Designing a minibinder against a bacterial KH domain

An arginine stands beside a hydrophobic patch on this target, a bacterial KH domain-containing protein. The patch is a mostly helical surface of leucines, isoleucines and alanines, bordered by further charged residues. The binder, 85 residues long, meets it with its third and fourth helices.

Target: MQESDVALLEQIIKAIVEKPENVAISRKVDEMGVLLTVRLDDKDAGALIGRGGETIAAIRRIMKLVGIKANARINIKLDVPPRSKNAYDKPSIEDQSNNPREL

Starting binder: MNAEEFEEMFEQMSDPGNAERLVEEMIEELKKLAKEGGEDAEALYDFAELMELALKKGSLEALKRIFYAAFMILLLFEEDEEDDQ

The two are predicted to dock like this:
Amino acid sequence: MQESDVALLEQIIKAIVEKPENVAISRKVDEMGVLLTVRLDDKDAGALIGRGGETIAAIRRIMKLVGIKANARINIKLDVPPRSKNAYDKPSIEDQSNNPREL
Amino acid sequence: MNAEEFEEMFEQMSDPGNAERLVEEMIEELKKLAKEGGEDAEALYDFAELMELALKKGSLEALKRIFYAAFMILLLFEEDEEDDQ
Repeated sequence: MQESDVALLEQIIKAIVEKPENVAISRKVDEMGVLLTVRLDDKDAGALIGRGGETIAAIRRIMKLVGIKANARINIKLDVPPRSKNAYDKPSIEDQSNNPREL
Repeated sequence: MNAEEFEEMFEQMSDPGNAERLVEEMIEELKKLAKEGGEDAEALYDFAELMELALKKGSLEALKRIFYAAFMILLLFEEDEEDDQ
């Protein structure tokens, strides 16, 4: 079903964050697949990302499983402002221009 | 677990003691499935850890949400066999 990916992601995120009422997910489908863009309270970005990025990585792995079952490529983007100054690493992912290696 | 069983359990989650117990039981179910699942094991173990975060948070709302998410994941595995309709 087309909306089950949003429903699952929404429940997971709302279970983890402090202000679930501020969680919003938008869904776009194009040639690259399904893009789920997550908006949340600024103070919740750290909770969603987790220590060392472990929480968001887990969520991405779960949504990859969902995509495999649905024959869809699911991509997740965090639309958070860069105001989280105390985060370990910023969730700023620049493009893939560093293609020689992962750094 | 089927939809009727889920709905009955979900209604019981209005009691915080039941909610914690049901979430703990679901965590064990996911871990059992992960041991059988092979390629999906890593994702299922990761989800069990997310459920433990919700337990640690302890709010009734978080417990209900993560329990519902777990059910949605389990449904994916039940329908994995085939889906002609």

All structures and changes in binding here are computed, not measured. Each trial makes several replacements in the template, the best design so far, so individual effects can only be inferred. Residues belong to the binder unless marked as the target's.

In trial 1, Leu53Gln, Ala62Lys, Arg65Leu and Ile73Leu are predicted to be unfavorable for binding. Lys62 gains a hydrogen bond to the target's Val17 backbone, but Leu65 cannot keep the one to target Gln11, and Leu73 leaves target Leu8. The losses apparently outweigh the gain.

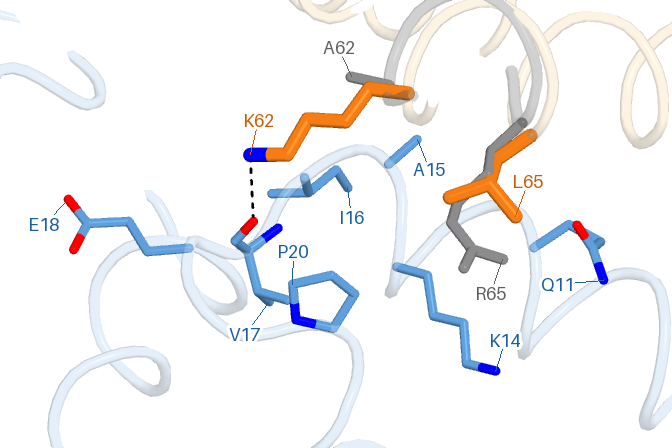
Arg65Leu and Ala62Lys near target Gln11, Lys14, Ala15 and Val17, with old side chains gray, new ones orange and target residues blue. The close-ups each come from a single predicted structure, whose polar contacts are dashed; the text follows the consensus of the predictions, so the two can differ.

Swapped into the template in trial 2, Phe10Tyr, Phe47Met, Leu50Ile and Leu76Thr boost predicted binding. Ile50 trades the target's Ala58 for its Ile12 and Ile59, plausibly a better hydrophobic fit, while Met47 preserves the contacts with target Ile12 and Ile62. Thr76 keeps target Lys69 but loses Val66, and Asp40 gains a salt bridge to that lysine. Tyr10 has no steady target contact. This becomes the template.

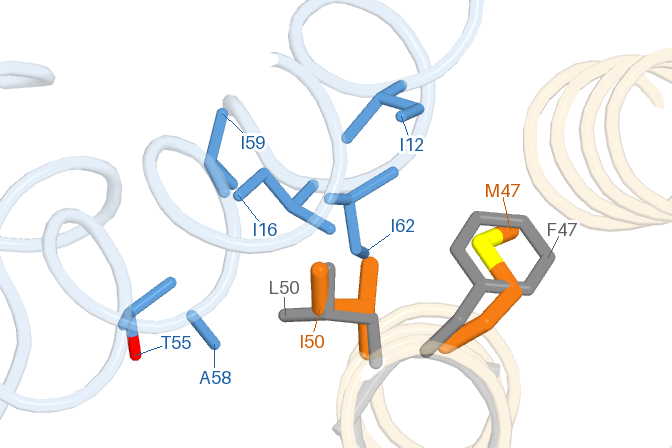
Leu50Ile and Phe47Met with target Ile12, Ala58, Ile59 and Ile62.

Trial 3, Asp40Leu, Asp46Glu, Tyr68Phe and Ala69Asn: a far worse predicted binder, with no reliable bound structure. Leucine cannot replace Asp40's salt bridge, and asparagine may be too large or polar beside target Leu8 and Ile12.

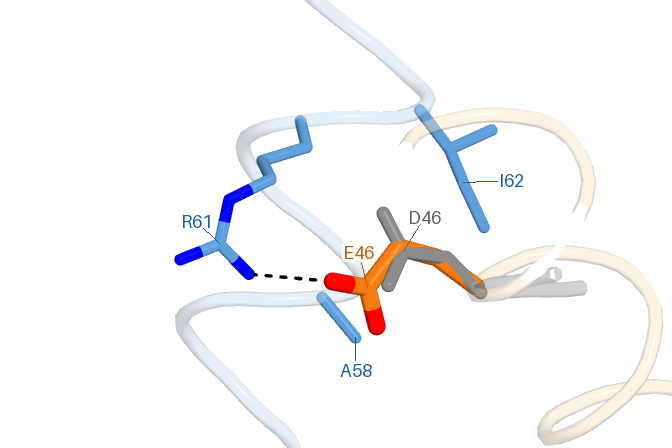
Asp46Glu with target Ala58, Arg61 and Ile62.

The trial 4 variant, Asp40Trp, Met47Val, Lys57Val and Ile66Lys, is expected to bind much less tightly than the template. Its placement is uncertain, but a charge where Ile66 rested on target Ile12 and Ala15 is a likely problem.

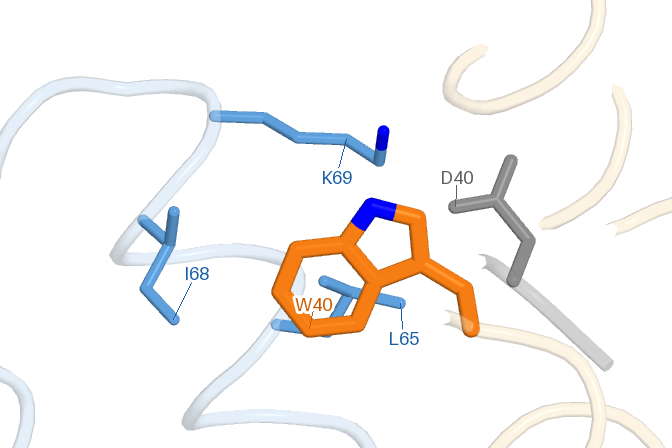
Asp40Trp, overlaid on the template's pose, near target Leu65 and Lys69.

For trial 5, Ile50Ala, Leu53Val, Lys57Glu and Ala62Pro, the computed verdict is strongly detrimental. No dependable complex emerges. Alanine probably cannot reach the target isoleucines that Ile50 covers, and proline may disturb the fourth helix.

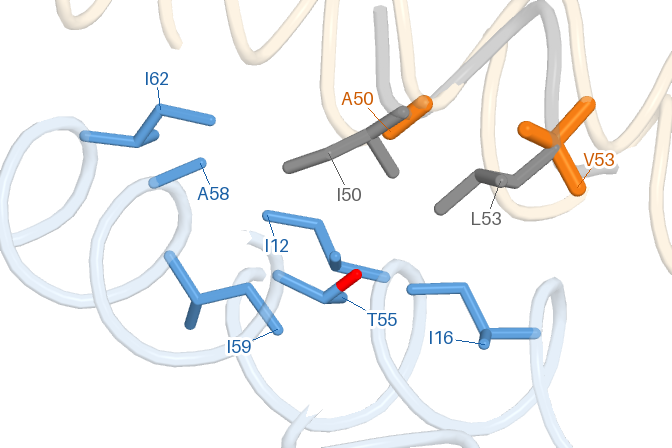
Ile50Ala and Leu53Val with target Ile12, Thr55 and Ile59.

In trial 6, Leu53Ile, Ala62Gly, Ala69Leu and Phe77Tyr are predicted to be very unfavorable. Leu69 presses more fully on target Leu8, Gln11 and Ile12, yet Met47 loses that isoleucine and Asp40 its salt bridge. Gly62 only grazes target Ala15, Ile53 moves from target Thr55 to Ile16, and Tyr77 disengages. Extra bulk at 69 may wedge the surfaces apart.

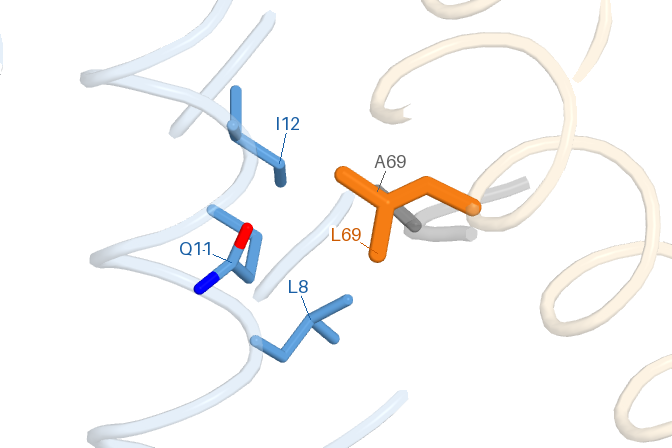
Ala69Leu with target Leu8, Gln11 and Ile12.

Introduced in trial 7, Met47Asn, Arg65Ile, Met72Leu and Asp80Glu severely impair modelled binding, leaving the pose unresolved. Asparagine is probably a poor partner for the target isoleucines under Met47, and Ile65 cannot hydrogen-bond to target Gln11.

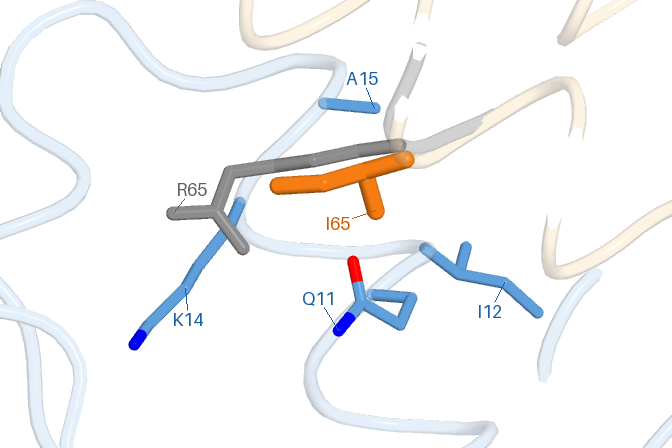
Arg65Ile, overlaid on the template's pose, near target Gln11, Lys14 and Ala15.

Trial 8, Glu39Lys, Glu42Asp, Lys57Val and Ile73Met: essentially no change in predicted binding, so the template stays. Val57 touches target Ile16 as the lysine did. Asp42 gives up the salt bridge to target Arg61, Lys39 nears the like charge of target Lys69, and Met73 keeps target Ile62 but loses Leu8, all with little net cost.

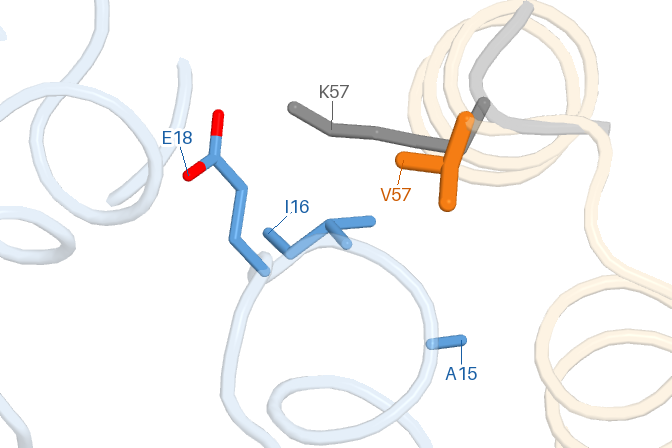
Lys57Val with target Ala15, Ile16 and Glu18.

The trial 9 variant, Asp40Thr, Ala62Asp, Ile73Val and Thr76Ile, should bind about as well as the template, which is retained. Ile76 adds contact with target Val66, while Asp62 and Val73 still reach target Ala15 and Leu8, respectively. Asp40's salt bridge and Arg65's hydrogen bond disappear, so neither seems indispensable.

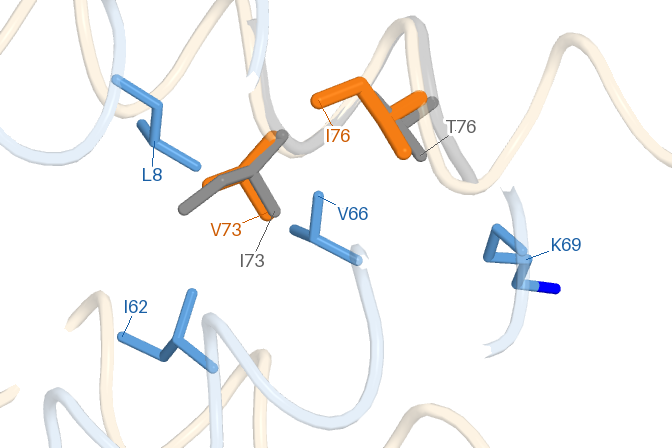
Thr76Ile and Ile73Val with target Leu8, Ile62, Val66 and Lys69.

For trial 10, Asp46Glu, Ile50Arg, Leu53Tyr and Tyr68Ala, the predicted effect is highly detrimental. The binder shifts: Arg50 abandons the target isoleucines for Thr55, Tyr53 loses that threonine, and Glu46 leaves target Arg61 to sit near the like-charged Glu54. The hydrophobic patch apparently rejects a charge at 50.

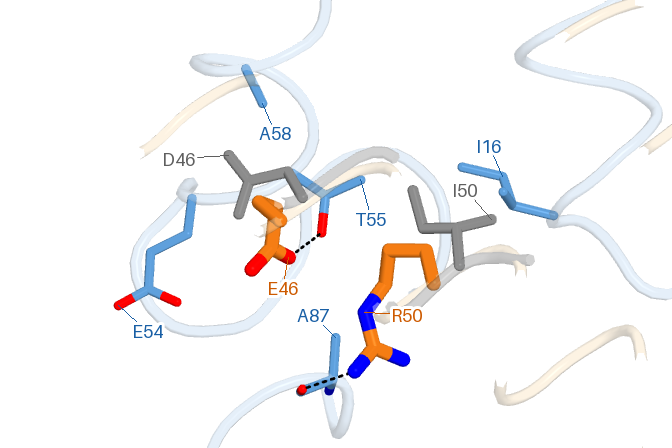
Ile50Arg and Asp46Glu near target Glu54, Thr55 and Ala58, with the template overlaid on the variant's pose.

In trial 11, Glu20Ala, Arg65His, Ile73Val and Phe77Leu are roughly neutral for predicted binding and are not kept. His65 preserves the hydrogen bond to target Gln11 without placing a full positive charge by target Lys14. The smaller Val73 and Leu77 lose target Ile62 and Lys69, respectively, perhaps offsetting that relief. Ala20 makes no lasting contact.

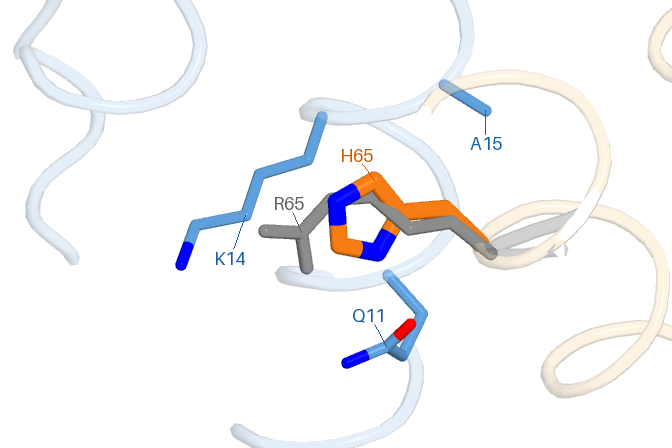
Arg65His with target Gln11, Lys14 and Ala15.

Placed in the template in trial 12, Glu39Ile, Glu42Thr, Ala54Leu and Ile66Val sharply weaken predicted binding and give no trustworthy pose. Leucine may crowd target Ala15 and Ile16, which Ala54 only brushed, while valine shortens Ile66's reach toward target Ile12.

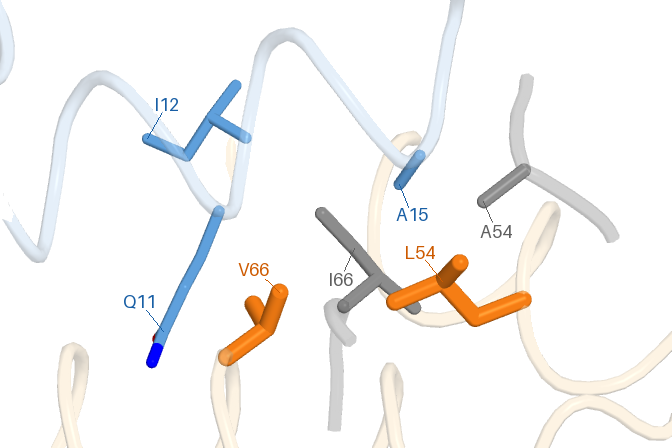
Ile66Val and Ala54Leu with target Gln11, Ile12 and Ala15.

Trial 13, Glu42Gln, Asp46Arg, Ile73Leu and Phe77Met: a much poorer binder in the model. Both salt bridges from 42 and 46 to target Arg61 go, and Arg46 pairs with target Glu54 in a shifted pose. Asp40 switches from target Lys69 to Arg61, Ile50 loses target Ile59, and Met77 detaches. The new pairings seem to cost hydrophobic fit.

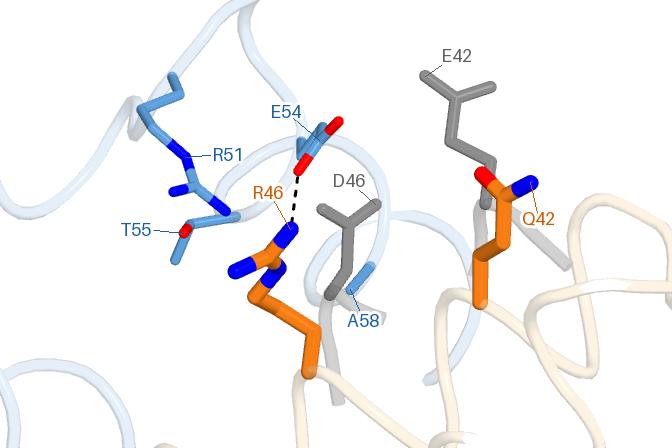
Asp46Arg and Glu42Gln near target Glu54, Thr55 and Ala58, with the template overlaid on the variant's pose.

The trial 14 variant, Glu42Asn, Ile50Val, Tyr68His and Ala69Val, is expected to bind less tightly. Val50, one carbon shorter, only skims the patch, and Asn42 and His68 lose their partners. Val69 settles on target Ile12 while Met47 and Ile66 lose it, again suggesting crowding at 69.

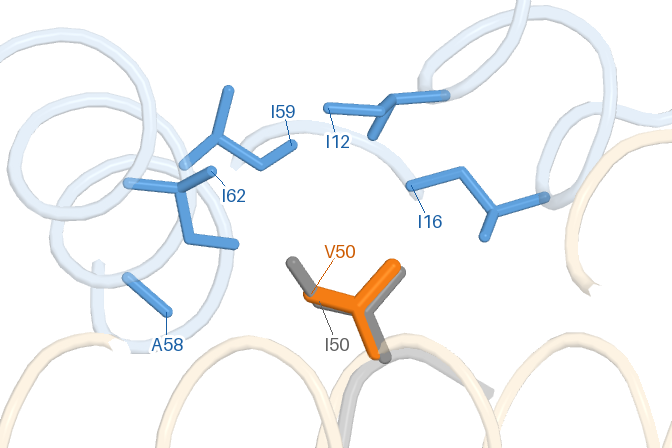
Ile50Val with target Ile12, Ile16, Ile59 and Ile62.

For trial 15, Met47Trp, Ile50Ser, Ile66Tyr and Asp80Tyr, the computed verdict is severely detrimental, with no credible complex. Large rings at 47 and 66 may not fit, serine offers little hydrophobic surface, and tyrosine cannot form Asp80's salt bridge to target Lys69.

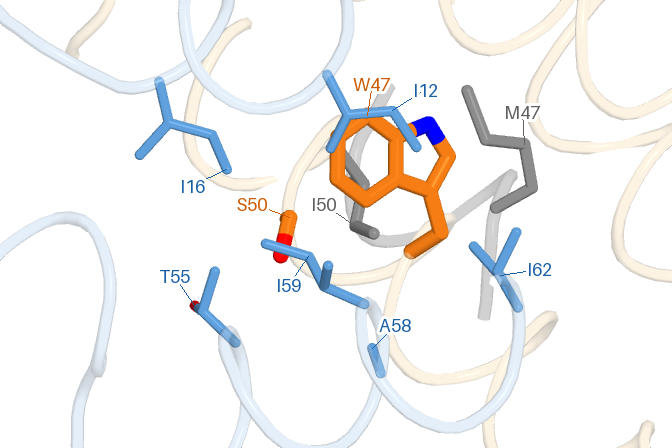
Met47Trp and Ile50Ser with target Ile12, Ile59 and Ile62.

In trial 16, Met47Phe, Ile50Lys, Leu53Ala and Met72Gln are predicted to be strongly unfavorable. Phe47 keeps the methionine's contacts, but Lys50 turns from the target isoleucines to form a salt bridge with target Glu54. Ala53 loses target Thr55 and Gln72 scarcely reaches target Leu8. The added ion pair appears a poor exchange for that packing.

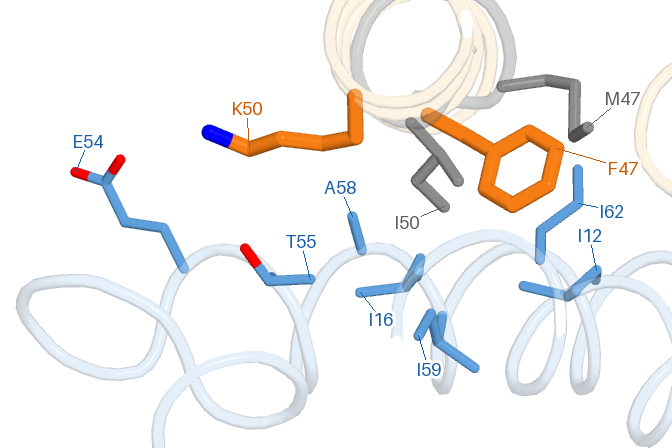
Ile50Lys and Met47Phe with target Ile12, Glu54, Ile59 and Ile62.

Swapped in for trial 17, Asp46Ser, Glu49Phe, Tyr68Met and Phe77Leu improve predicted binding. Glu49 had no steady partner, whereas Phe49 lies across target Glu54, Thr55 and Ala58. Ser46 keeps target Ala58 and Ile62, Met68 keeps target Gln11, and Leu77 keeps target Leu65. The salt bridges from 42 and 46 to target Arg61 vanish, suggesting that the ring's packing, with less negative charge near target Glu54, more than compensates. This becomes the template.

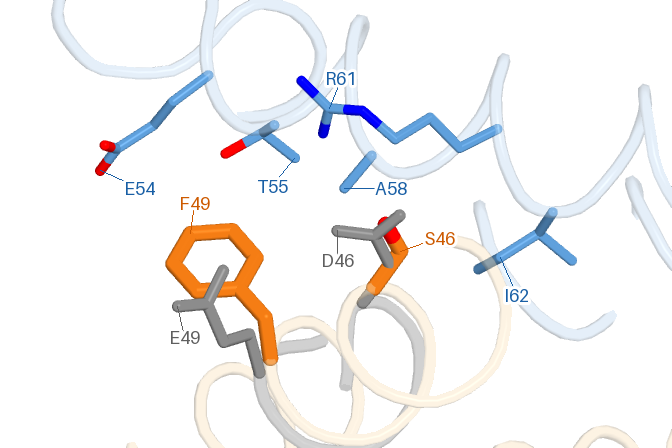
Asp46Ser and Glu49Phe with target Glu54, Thr55, Ala58 and Arg61.

Trial 18, Leu30Phe, Ala43Gly, Arg65His and Asp83Arg: a better predicted binder, and the new template. His65 keeps the hydrogen bond to target Gln11 and removes the like-charge pairing with target Lys14. Gly43 cedes target Leu65 to Leu44, and Ile50 gains target Ile62, although Met47 loses target Ile12 and other contacts lapse. Phe30 and Arg83 have no steady partners. Since His65 also appeared in a neutral trial, the contacts do not settle the cause.

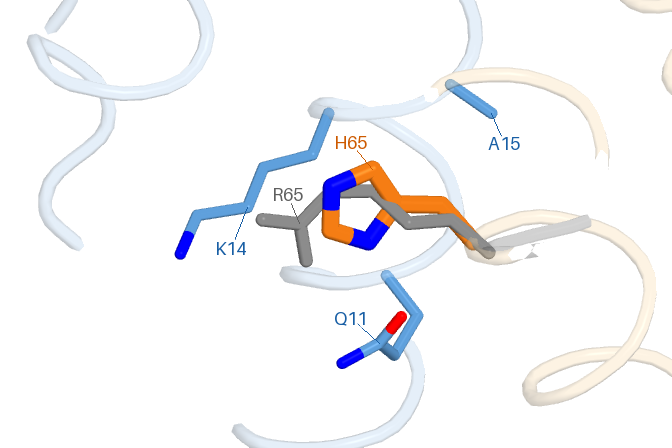
Arg65His beside target Gln11, Lys14 and Ala15.

The best design combines trials 2, 17 and 18. It has a confidently modelled interface and is predicted to bind far better than the starting binder.

Final binder: MNAEEFEEMYEQMSDPGNAERLVEEMIEEFKKLAKEGGEDAEGLYSMAFIMELALKKGSLEALKHIFMAAFMILLTLEEDEERDQ

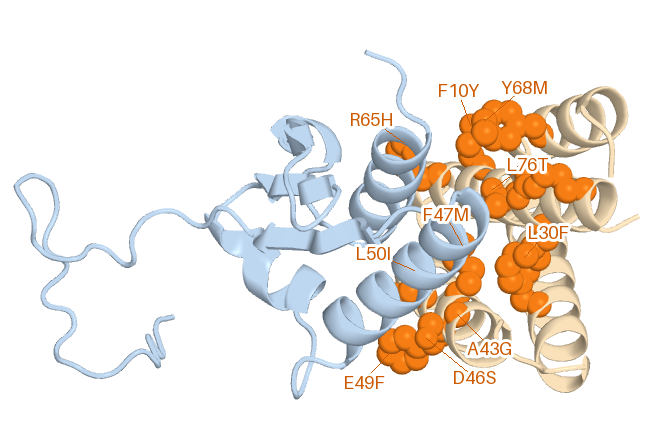
The final complex, target pale blue and binder pale orange, with side chains that differ from the start as orange spheres.

The predictions favor medium-sized hydrophobic side chains at the center: Ile50 on target Ala58, Ile59 and Ile62, Met47 on target Ile62, and Ile66 on target Ile12 and Ala15. Met72 and Ile73 cover target Leu8, Leu53 covers target Thr55, and Phe49 extends the interface over target Glu54 and Ala58. Small residues appear to suit 46 and 69.

At the rim, they favor a hydrogen-bonding side chain at 65 for target Gln11 and acids at 40 and 80 for target Lys69, though the acid at 40 is replaceable. Target Arg61 seems not to need a salt bridge, and in the final design takes a hydrogen bond from Ser46. Positions 57, 73 and 76 tolerate some variation.

The changes to avoid, each seen only alongside others, are shrinking or charging Ile50, replacing Ile66, enlarging Ala69, and putting long charged side chains at 46. Salt bridges to target Glu54 accompany poorer predictions both times they form, so the hydrophobic packing is the thing to preserve.